Engineer: The target is large ribosomal subunit protein mL53 from Claviceps, possibly one domain of it: MHTRFITKVTARFNPFSVCAKPARLFLTYLPPNARASGTSVETILLPRNTTEPSSLKVDFKDGKQLAFNCSRIPINMLVEEVERHCRALQKASDLSD

The starting nanobody is: DVQLVESGGGLVQAGGSLRLSCAASGFTIEDHDVYWGRQAPGKGREWVSGIIGSNGFNAYASSVKGRFTISRDNAKNTLYLQMNNLKPEDTALYYCARLDDDEYLRFYWGQGTQVTVSS

Backbone model:
């Protein structure tokens, strides 16, 4: 996954929940240079007794935010939604030169 | 065999600092999601901090963010927790854990090290 157009990733999850897996895997899919390239990553561990679902939020350079309830989406669809917006931004960038 | 051995606990006054260590063996710490958890007397276990993935994304419970810093030394295969500005409510048995989520969500746990913060 390329993070050229991503400014921030926020993961909030409960490690006791299997539904945390999409958020954890998304972090694993980030390239090693993401933080050095200016992508901020914030990860918050939810309390044991939380009713809040595990979530992932992605902020883009154009101000768009995508937010996912990780109990409702598998990792492959989550990644595709993020990459779809990255492709749209790449296309817009190519047209503006 | 997977083994996690914690050390560095003790008695400290409020506002003080401690550094916990977790020596890992039987696996490469960089290859797994690893965590610090704690359990106060009469309460359930709670997660305190973690490191996610080989790229090392640090995670914190809101109650410790800004006071605790997680780190790892991949060459020593060791996980650390620097605890600053300690409060009496931080008193607990602190343990490290490795997540195993191949087929089933499972954790390998250490035996723990006691941290006691006096007022």
């Amino acid at each position: 996954m390329h993070t050229r157009f991503i400014t921030k990733v926020t993961a909030r999850f409960n490690p006791f929940s299997v539904c945390a897996k999409p958020a954890r895997l998304f972090l694993t899919y980030l390239p090693p240079n993401a933080r050095a390239s200016g992508t901020s990553v914030e990860t918050i561990l939810l309390p044991r007794n939380t009713t809040e679902p595990s979530s992932l939020k992605v902020d883009f350079k154009d101000g768009k935010q995508l937010a996912f309830n990780c109990s409702r989406i598998p990792i492959n669809m989550l990644v595709e939604e993020v990459e779809r917006h990255c492709r749209a931004l790449q296309k817009a960038s190519d047209l503006s030169d | 065999d997977v083994q996690l051995v914690e050390s560095g606990g003790g008695l400290v006054q409020a506002g003080g600092s401690l550094r916990l260590s977790c020596a890992a063996s039987g696996f490469t710490i960089e290859d797994h999601d690893v965590y610090w958890g704690r359990q106060a007397p009469g309460k359930g276990r709670e997660w305190v901090s973690g490191i996610i993935g080989s790229n090392g994304f640090n995670a914190y419970a809101s109650s410790v963010k800004g006071r605790f810093t997680i780190s790892r030394d991949n060459a020593k295969n060791t996980l650390y927790l620097q605890m600053n500005n300690l409060k009496p409510e931080d008193t607990a048995l602190y343990y490290c854990a490795r997540l195993d989520d191949d087929e089933y969500l499972r954790f390998y746990w250490g035996q723990g090290t006691q941290v006691t913060v006096s007022s």

How does it sit?

Analyst: These structures and outcomes are computed, so experiments might show something different. Numbering is sequential along each chain, not by an antibody scheme.

In CDR2, Ile52 and Phe57 cover a largely hydrophobic patch around target Leu27, while Asn55 and Gly56 hydrogen-bond through their backbones to target Arg35. Framework Tyr60 pairs with the backbone of target Thr43 and Leu45. Binder Tyr35, Trp47, Leu105, Phe107 and Trp109 gather around the target's Pro15 to Val18 stretch. Salt bridges join binder Asp33 and Asp101 to target Arg24, and binder Lys65 to target Glu42.

Engineer: With that as the parent, the first round puts tryptophan in place of Ile52 and glutamine in place of Leu99. What happens?

Analyst: Ile52 rests against target Phe13 and Leu27, and Leu99, in CDR3, against target Arg24. The variant ranks far worse, with no reliable placement on the target. Tryptophan may be too bulky, or glutamine too polar, but their effects cannot be separated.

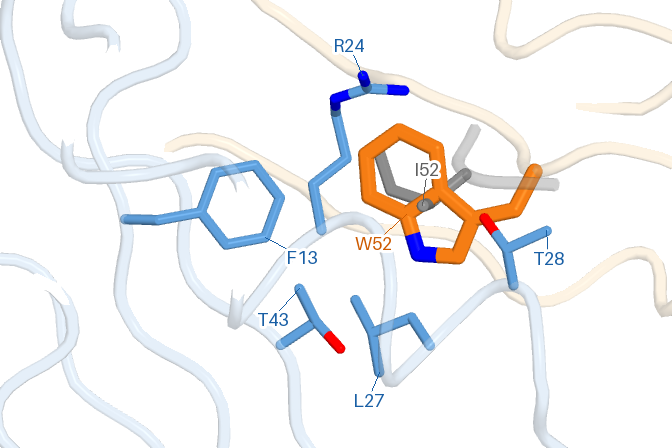
Tryptophan in place of Ile52 near target Phe13 and Leu27, with the old side chain gray, the new one orange and target residues blue. Here and below, any dashes link polar atoms that lie close in one sampled model; some don't hold up in repeat predictions, and the text doesn't count them.

Engineer: What about tyrosine in place of Leu105?

Analyst: This CDR3 leucine lies against target Phe16, Ser17 and Val18. The modelled interaction gets stronger, making this the new parent. Tyrosine still touches Ser17 and Val18 and adds hydrogen bonds to the target backbone at Pro15 and Ser17. Its hydroxyl probably anchors it to that loop in a way leucine cannot manage.

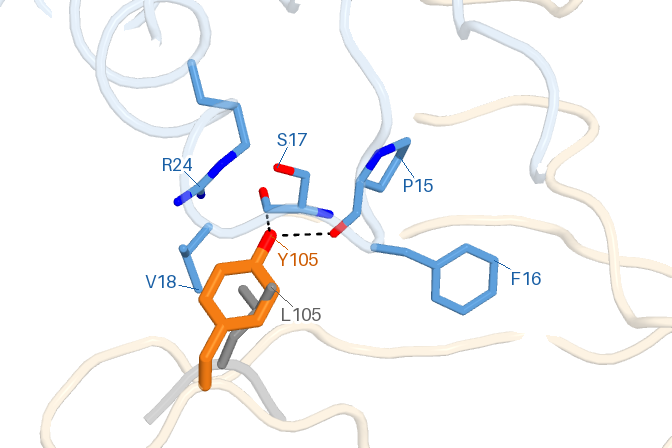
Tyrosine in place of Leu105, beside target Pro15, Ser17 and Val18.

Engineer: Next come aspartate in place of Tyr35 and leucine in place of Phe57.

Analyst: Tyr35, in CDR1, contacts target Pro15 and Leu45, while Phe57 spans target Leu27, Leu30, Arg35 and Val41. Predicted binding is far weaker, and the pose is uncertain. Both sites lose an aromatic ring and one gains a charge beside nonpolar neighbours, either of which could be costly.

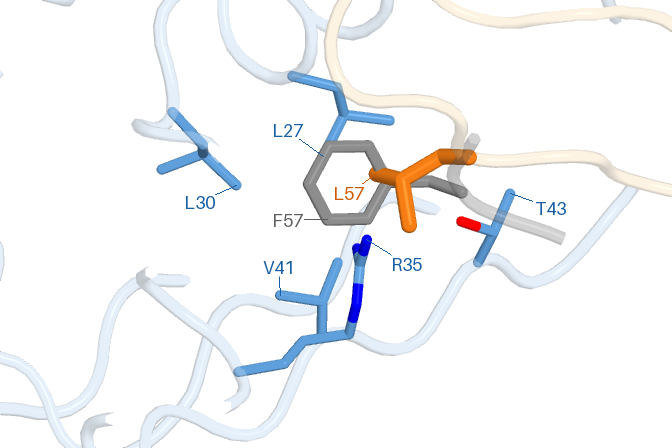
Leucine in place of Phe57, among target Leu27, Leu30, Arg35 and Val41.

Engineer: And tryptophan in place of Gly56?

Analyst: The glycine's backbone hydrogen-bonds to target Arg35. This substitution ranks far worse. Tryptophan only grazes Arg35, and the hydrogen bond is gone. Binder Tyr35 also loses target Leu45, and binder Asn55 loses target Pro32, suggesting that the large ring disturbs the fit well beyond its own position.

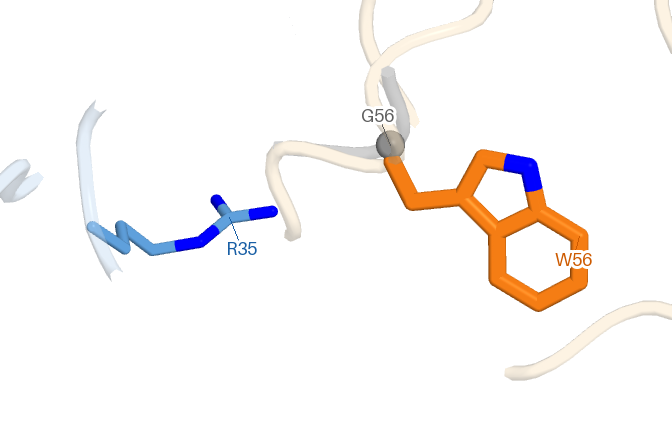
Tryptophan in place of Gly56, next to target Arg35.

Engineer: How do methionine in place of Tyr35 and phenylalanine in place of Tyr105 fare?

Analyst: Tyr35 sits against target Pro15 and Leu45, and Tyr105 bonds to the target backbone at Pro15 and Ser17. The modelled interaction gets much weaker, and no dependable complex emerges. Position 35 loses its ring and position 105 its hydroxyl, which may loosen two holds on the same target loop.

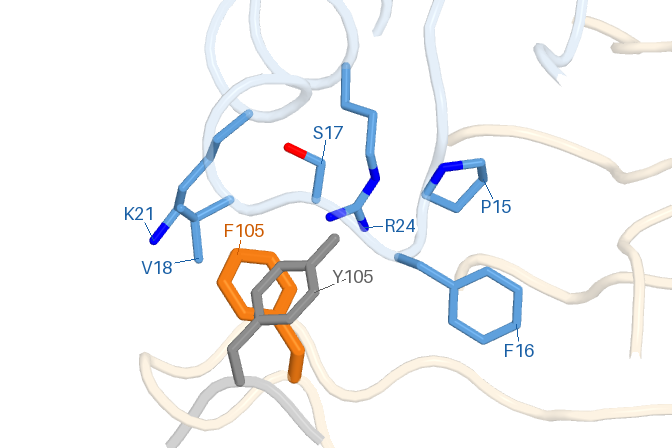
Phenylalanine in place of Tyr105, near target Pro15, Ser17 and Val18.

Engineer: Suppose the binder has phenylalanine in place of Tyr35 and methionine in place of Phe107.

Analyst: In the parent, Tyr35 meets target Pro15 and Leu45, and Phe107 meets target Pro15 and Phe16. The pair ranks better, and both substitutions carry forward. Phe35 keeps those neighbours and adds target Phe13, while Met107 retains only Phe16.

Elsewhere, binder Asp33 settles against target Arg24, and binder Leu99 gains contact with Pro15 and a backbone hydrogen bond to Arg24. Binder Tyr60 loses its bond to target Thr43, and binder Asp101 its salt bridge. A ring without a hydroxyl may suit the nonpolar surroundings of position 35, though neither substitution can be credited alone.

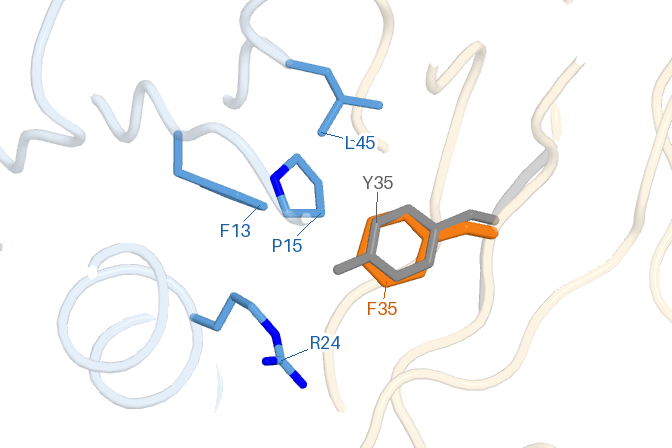
Phenylalanine in place of Tyr35, with target Phe13, Pro15 and Leu45.

Engineer: Now take tyrosine in place of Phe35 and asparagine in place of Phe57.

Analyst: Phe35 touches target Phe13, Pro15 and Leu45, and Phe57 covers the patch around target Leu27 and Val41. This version is predicted to bind far more weakly and cannot be placed with confidence. Earlier parents accommodate Tyr35, so the likelier cause is a small, polar asparagine on a hydrophobic surface.

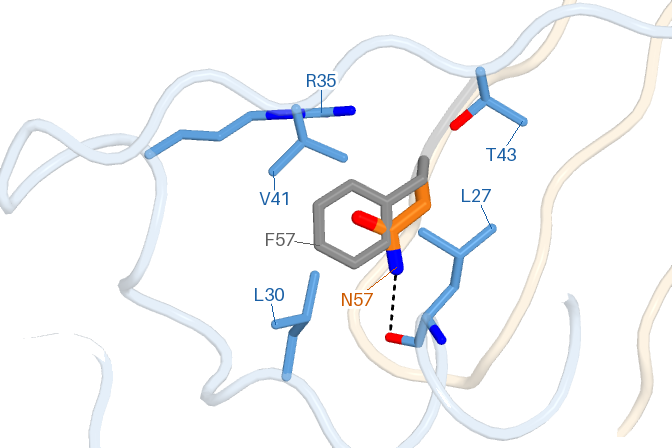
Asparagine in place of Phe57, facing target Leu27, Leu30 and Val41.

Engineer: What follows from glutamate in place of Ile52 and isoleucine in place of Tyr105?

Analyst: Ile52 now contacts target Phe13, Arg24 and Leu27. Tyr105, besides its hydrogen bonds, leans on target Pro15, Ser17, Val18 and Lys21. The ranking is far worse, with no trustworthy pose. Glutamate brings charge into a mostly nonpolar spot, and isoleucine's side chain cannot hydrogen-bond, so both plausibly contribute.

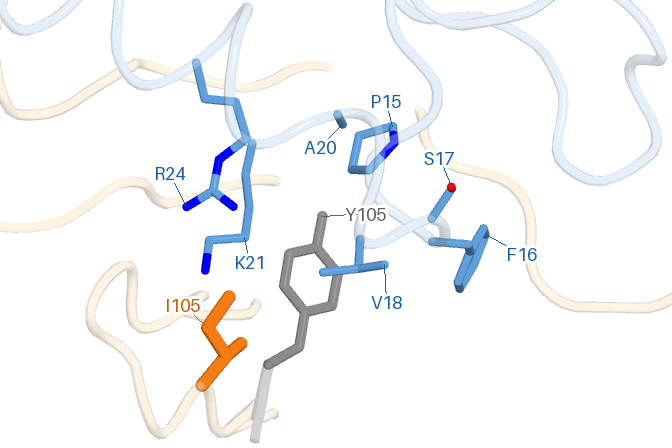
Isoleucine in place of Tyr105, laid onto the parent's pose near target Pro15, Ser17, Val18 and Lys21.

Engineer: Then phenylalanine in place of Gly50, with tyrosine in place of Phe57?

Analyst: Gly50, in CDR2, just brushes target Leu45, and Phe57 lies over target Leu27, Leu30, Arg35 and Val41. The modelled interaction gets far weaker, and its geometry is unresolved. I suspect there is no room for a ring at position 50, a much larger change than an added hydroxyl, but this round does not isolate it.

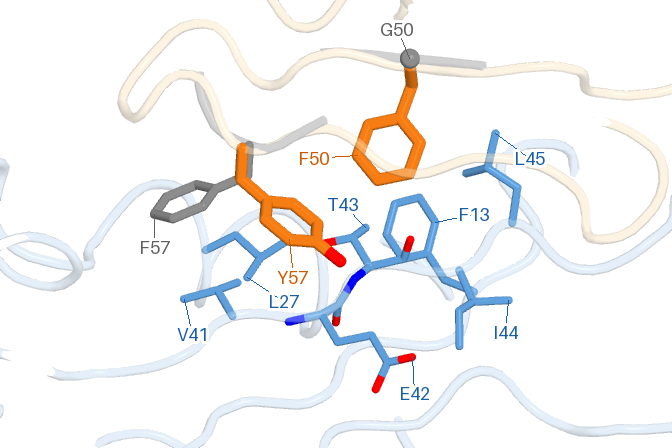
Phenylalanine in place of Gly50 and tyrosine in place of Phe57, laid onto the parent's pose by target Leu27, Val41 and Leu45.

Engineer: How about serine in place of Gly56, with tyrosine in place of Phe57?

Analyst: Gly56 has its backbone bond to target Arg35, and Phe57 covers that same patch. The design is predicted to bind more tightly and becomes the parent. Ser56 and Tyr57 make the same contacts as their predecessors, so the contacts do not explain the gain. Tyrosine evidently can fit here, which points further toward Phe50 as the previous round's problem.

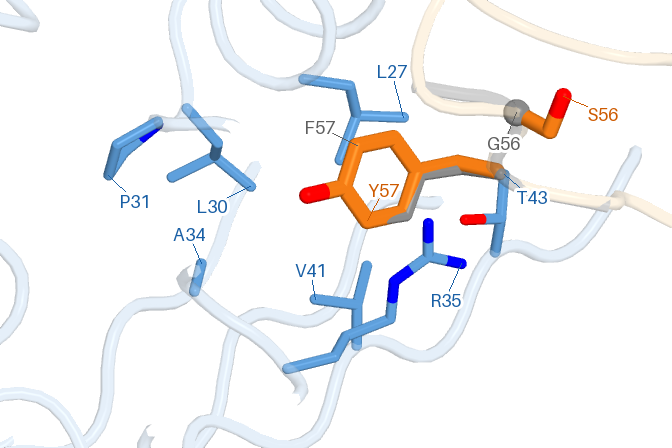
Serine in place of Gly56 and tyrosine in place of Phe57, with target Leu27, Leu30, Arg35 and Val41.

Engineer: What does arginine in place of Ser56 do?

Analyst: Ser56 holds target Arg35 through its backbone. With arginine, the design ranks worse. Arg56 keeps that bond, touches target Pro32 and hydrogen-bonds to the target backbone at Leu27, Thr28 and Leu30, while binder Ile52 and Asn58 pick up target Thr43. However, binder Asn55 loses Pro32 and Arg35, and Ile52 loses target Arg24. The new contacts seem not to repay the disruption of neighbouring ones.

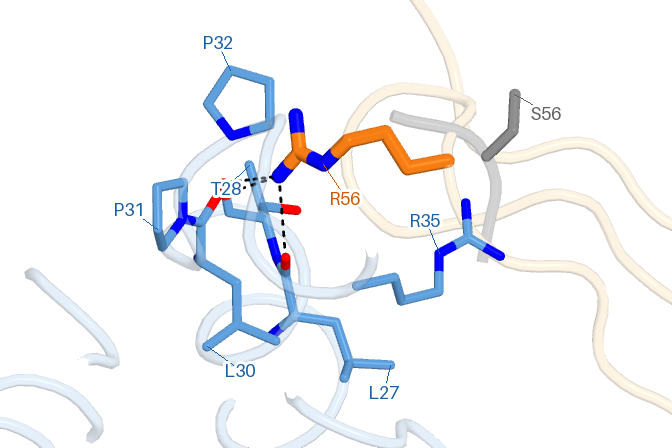
Arginine in place of Ser56, near target Leu27, Thr28, Leu30, Pro32 and Arg35.

Engineer: Consider serine in place of Tyr57 and methionine in place of Leu99.

Analyst: Tyr57 covers the patch around target Leu27. Leu99 touches target Pro15 and Arg24, with a backbone bond to the latter. Binding is predicted to be much weaker, and no convincing arrangement appears. Serine probably leaves the patch uncovered, although methionine may share the blame.

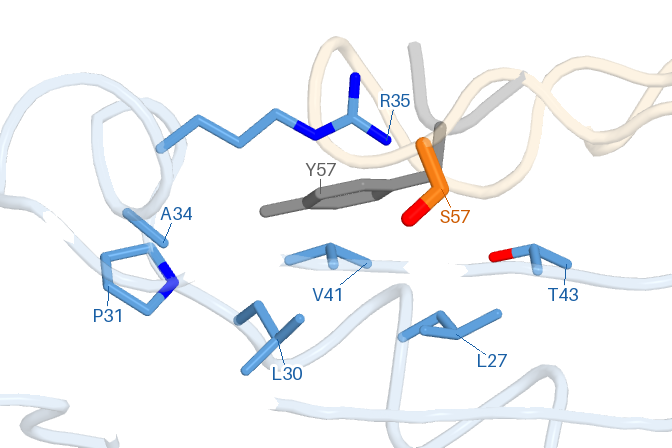
Serine in place of Tyr57, beside target Leu27, Leu30, Arg35 and Val41.

Engineer: And glutamate in place of Leu99, together with proline in place of Asp102?

Analyst: Leu99 lies against target Pro15 and Arg24, and Asp102 makes a backbone hydrogen bond with target Lys21. This combination ranks far worse and lacks a reliable pose. Even near an arginine, glutamate may be a poor substitute for leucine's nonpolar contact, and proline could distort CDR3.

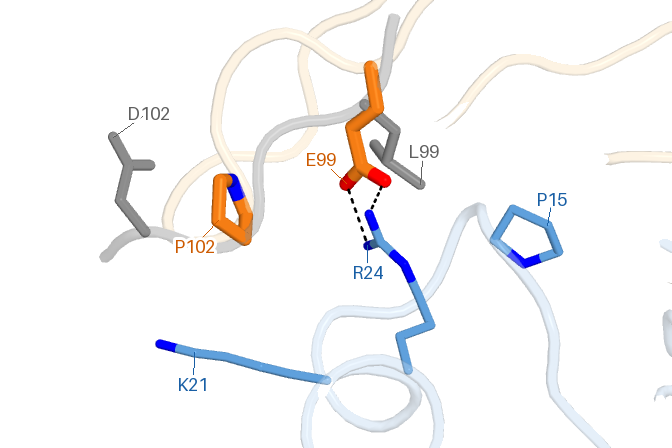
Glutamate in place of Leu99 and proline in place of Asp102, with target Pro15, Lys21 and Arg24.

Engineer: What of isoleucine in place of Leu99 and proline in place of Tyr105?

Analyst: Leu99 has those same contacts. Tyr105 engages target Pro15, Ser17, Val18 and Lys21, and in this parent also hydrogen-bonds to target Arg24. The modelled interaction gets much weaker. Ile99 keeps only Pro15, and Pro105 only Val18. Binder Asp101 regains its salt bridge to Arg24 but leaves target Leu25, and binder Asp33 and Asp100 each give up an interaction with Arg24. Losing tyrosine's reach probably matters, and isoleucine's different branching may too.

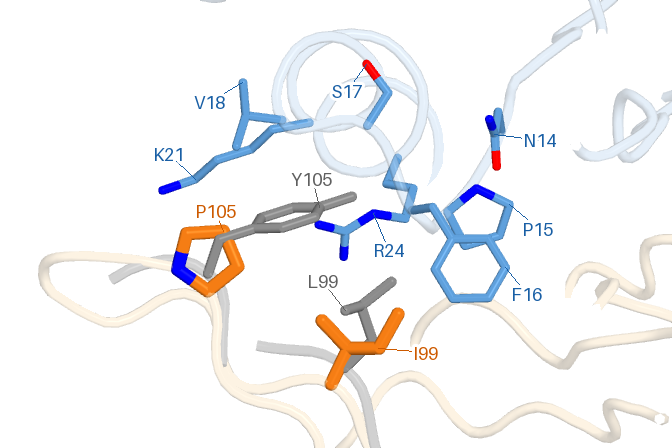
Isoleucine in place of Leu99 and proline in place of Tyr105, near target Pro15, Val18 and Arg24.

Engineer: Another round puts glycine in place of Ser56 and proline in place of Tyr105. How does it compare?

Analyst: Ser56 bonds to target Arg35, and Tyr105 links the target's Pro15 loop with Arg24. The result ranks far worse. Gly56 preserves the backbone bond, but Pro105 again reaches only target Val18. Binder Tyr60 and Asp101 recover their bonds to target Thr43 and Arg24 respectively, while binder Asp33 and Leu99 lose some contacts. Since earlier parents carry Gly56, proline is the likelier main cause.

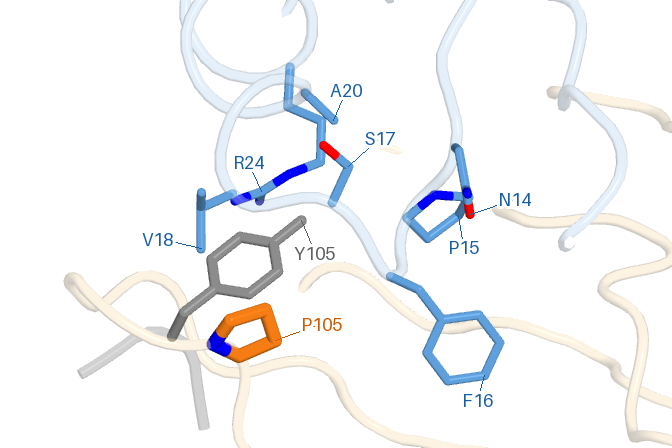
Proline in place of Tyr105, alongside target Pro15, Ser17 and Val18.

Engineer: What happens with tyrosine in place of Asp100 and methionine in place of Tyr105?

Analyst: Asp100 has a backbone hydrogen bond to target Arg24, and Tyr105 bonds to target Pro15, Ser17 and Arg24. The variant is predicted to bind far more weakly. Tyr100 finds no lasting partner, and Met105 touches only target Val18. Binder Phe35 loses target Phe13, and binder Leu99 loses Pro15 and its bond to Arg24. Methionine apparently cannot reproduce tyrosine's anchoring, though either substitution could unsettle CDR3.

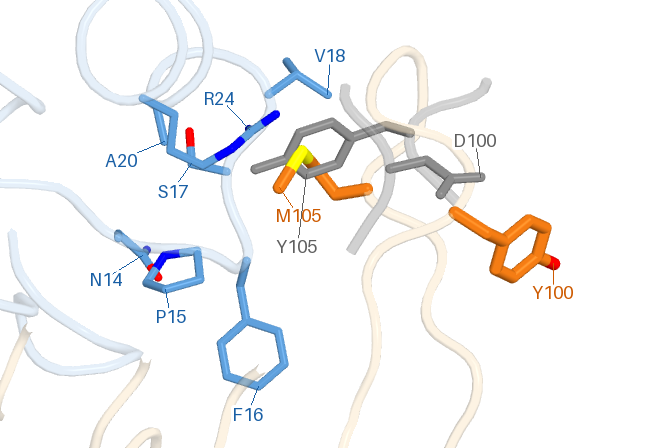
Tyrosine in place of Asp100 and methionine in place of Tyr105, with target Pro15, Val18 and Arg24.

Engineer: Which design ranks best overall?

Analyst: The parent from the tenth round, carrying Phe35, Ser56, Tyr57, Tyr105 and Met107. It ranks far better than the start and has a confidently predicted interface. Its sequence is: DVQLVESGGGLVQAGGSLRLSCAASGFTIEDHDVFWGRQAPGKGREWVSGIIGSNSYNAYASSVKGRFTISRDNAKNTLYLQMNNLKPEDTALYYCARLDDDEYYRMYWGQGTQVTVSS

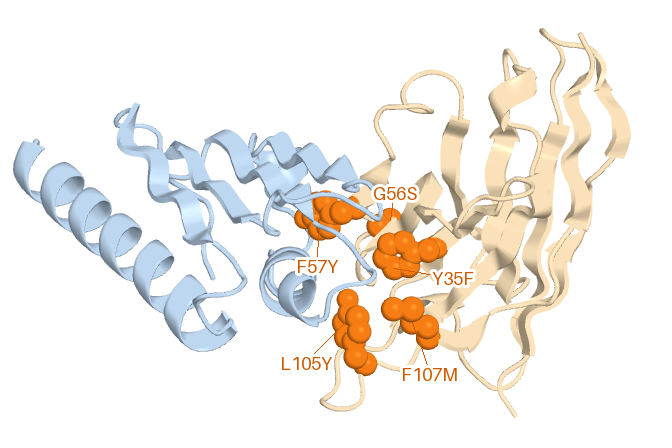
The whole final complex, with the target pale blue, the binder pale orange and side chains that differ from the start as orange spheres.

Engineer: So what does this target want from a binder?

Analyst: The predictions favor tyrosine at binder position 105, where it can both rest on the target's Pro15 loop and hydrogen-bond to its backbone. That is the only gain traced to a single substitution. Paired changes suggest an aromatic ring at 35, phenylalanine in the best design alongside Met107, another ring at 57 over target Leu27, Leu30 and Val41, and aliphatic side chains at 52 and 99. The best design also keeps binder Trp47 against target Pro15 and Phe16, binder Tyr60 paired with the target strand, and salt bridges to target Arg24 and Glu42.

They favor small residues at binder position 56 and probably 50. They lean against charge at the nonpolar contacts, proline at the CDR3 positions tried, and long side chains that add hydrogen bonds at the expense of their neighbours' fit.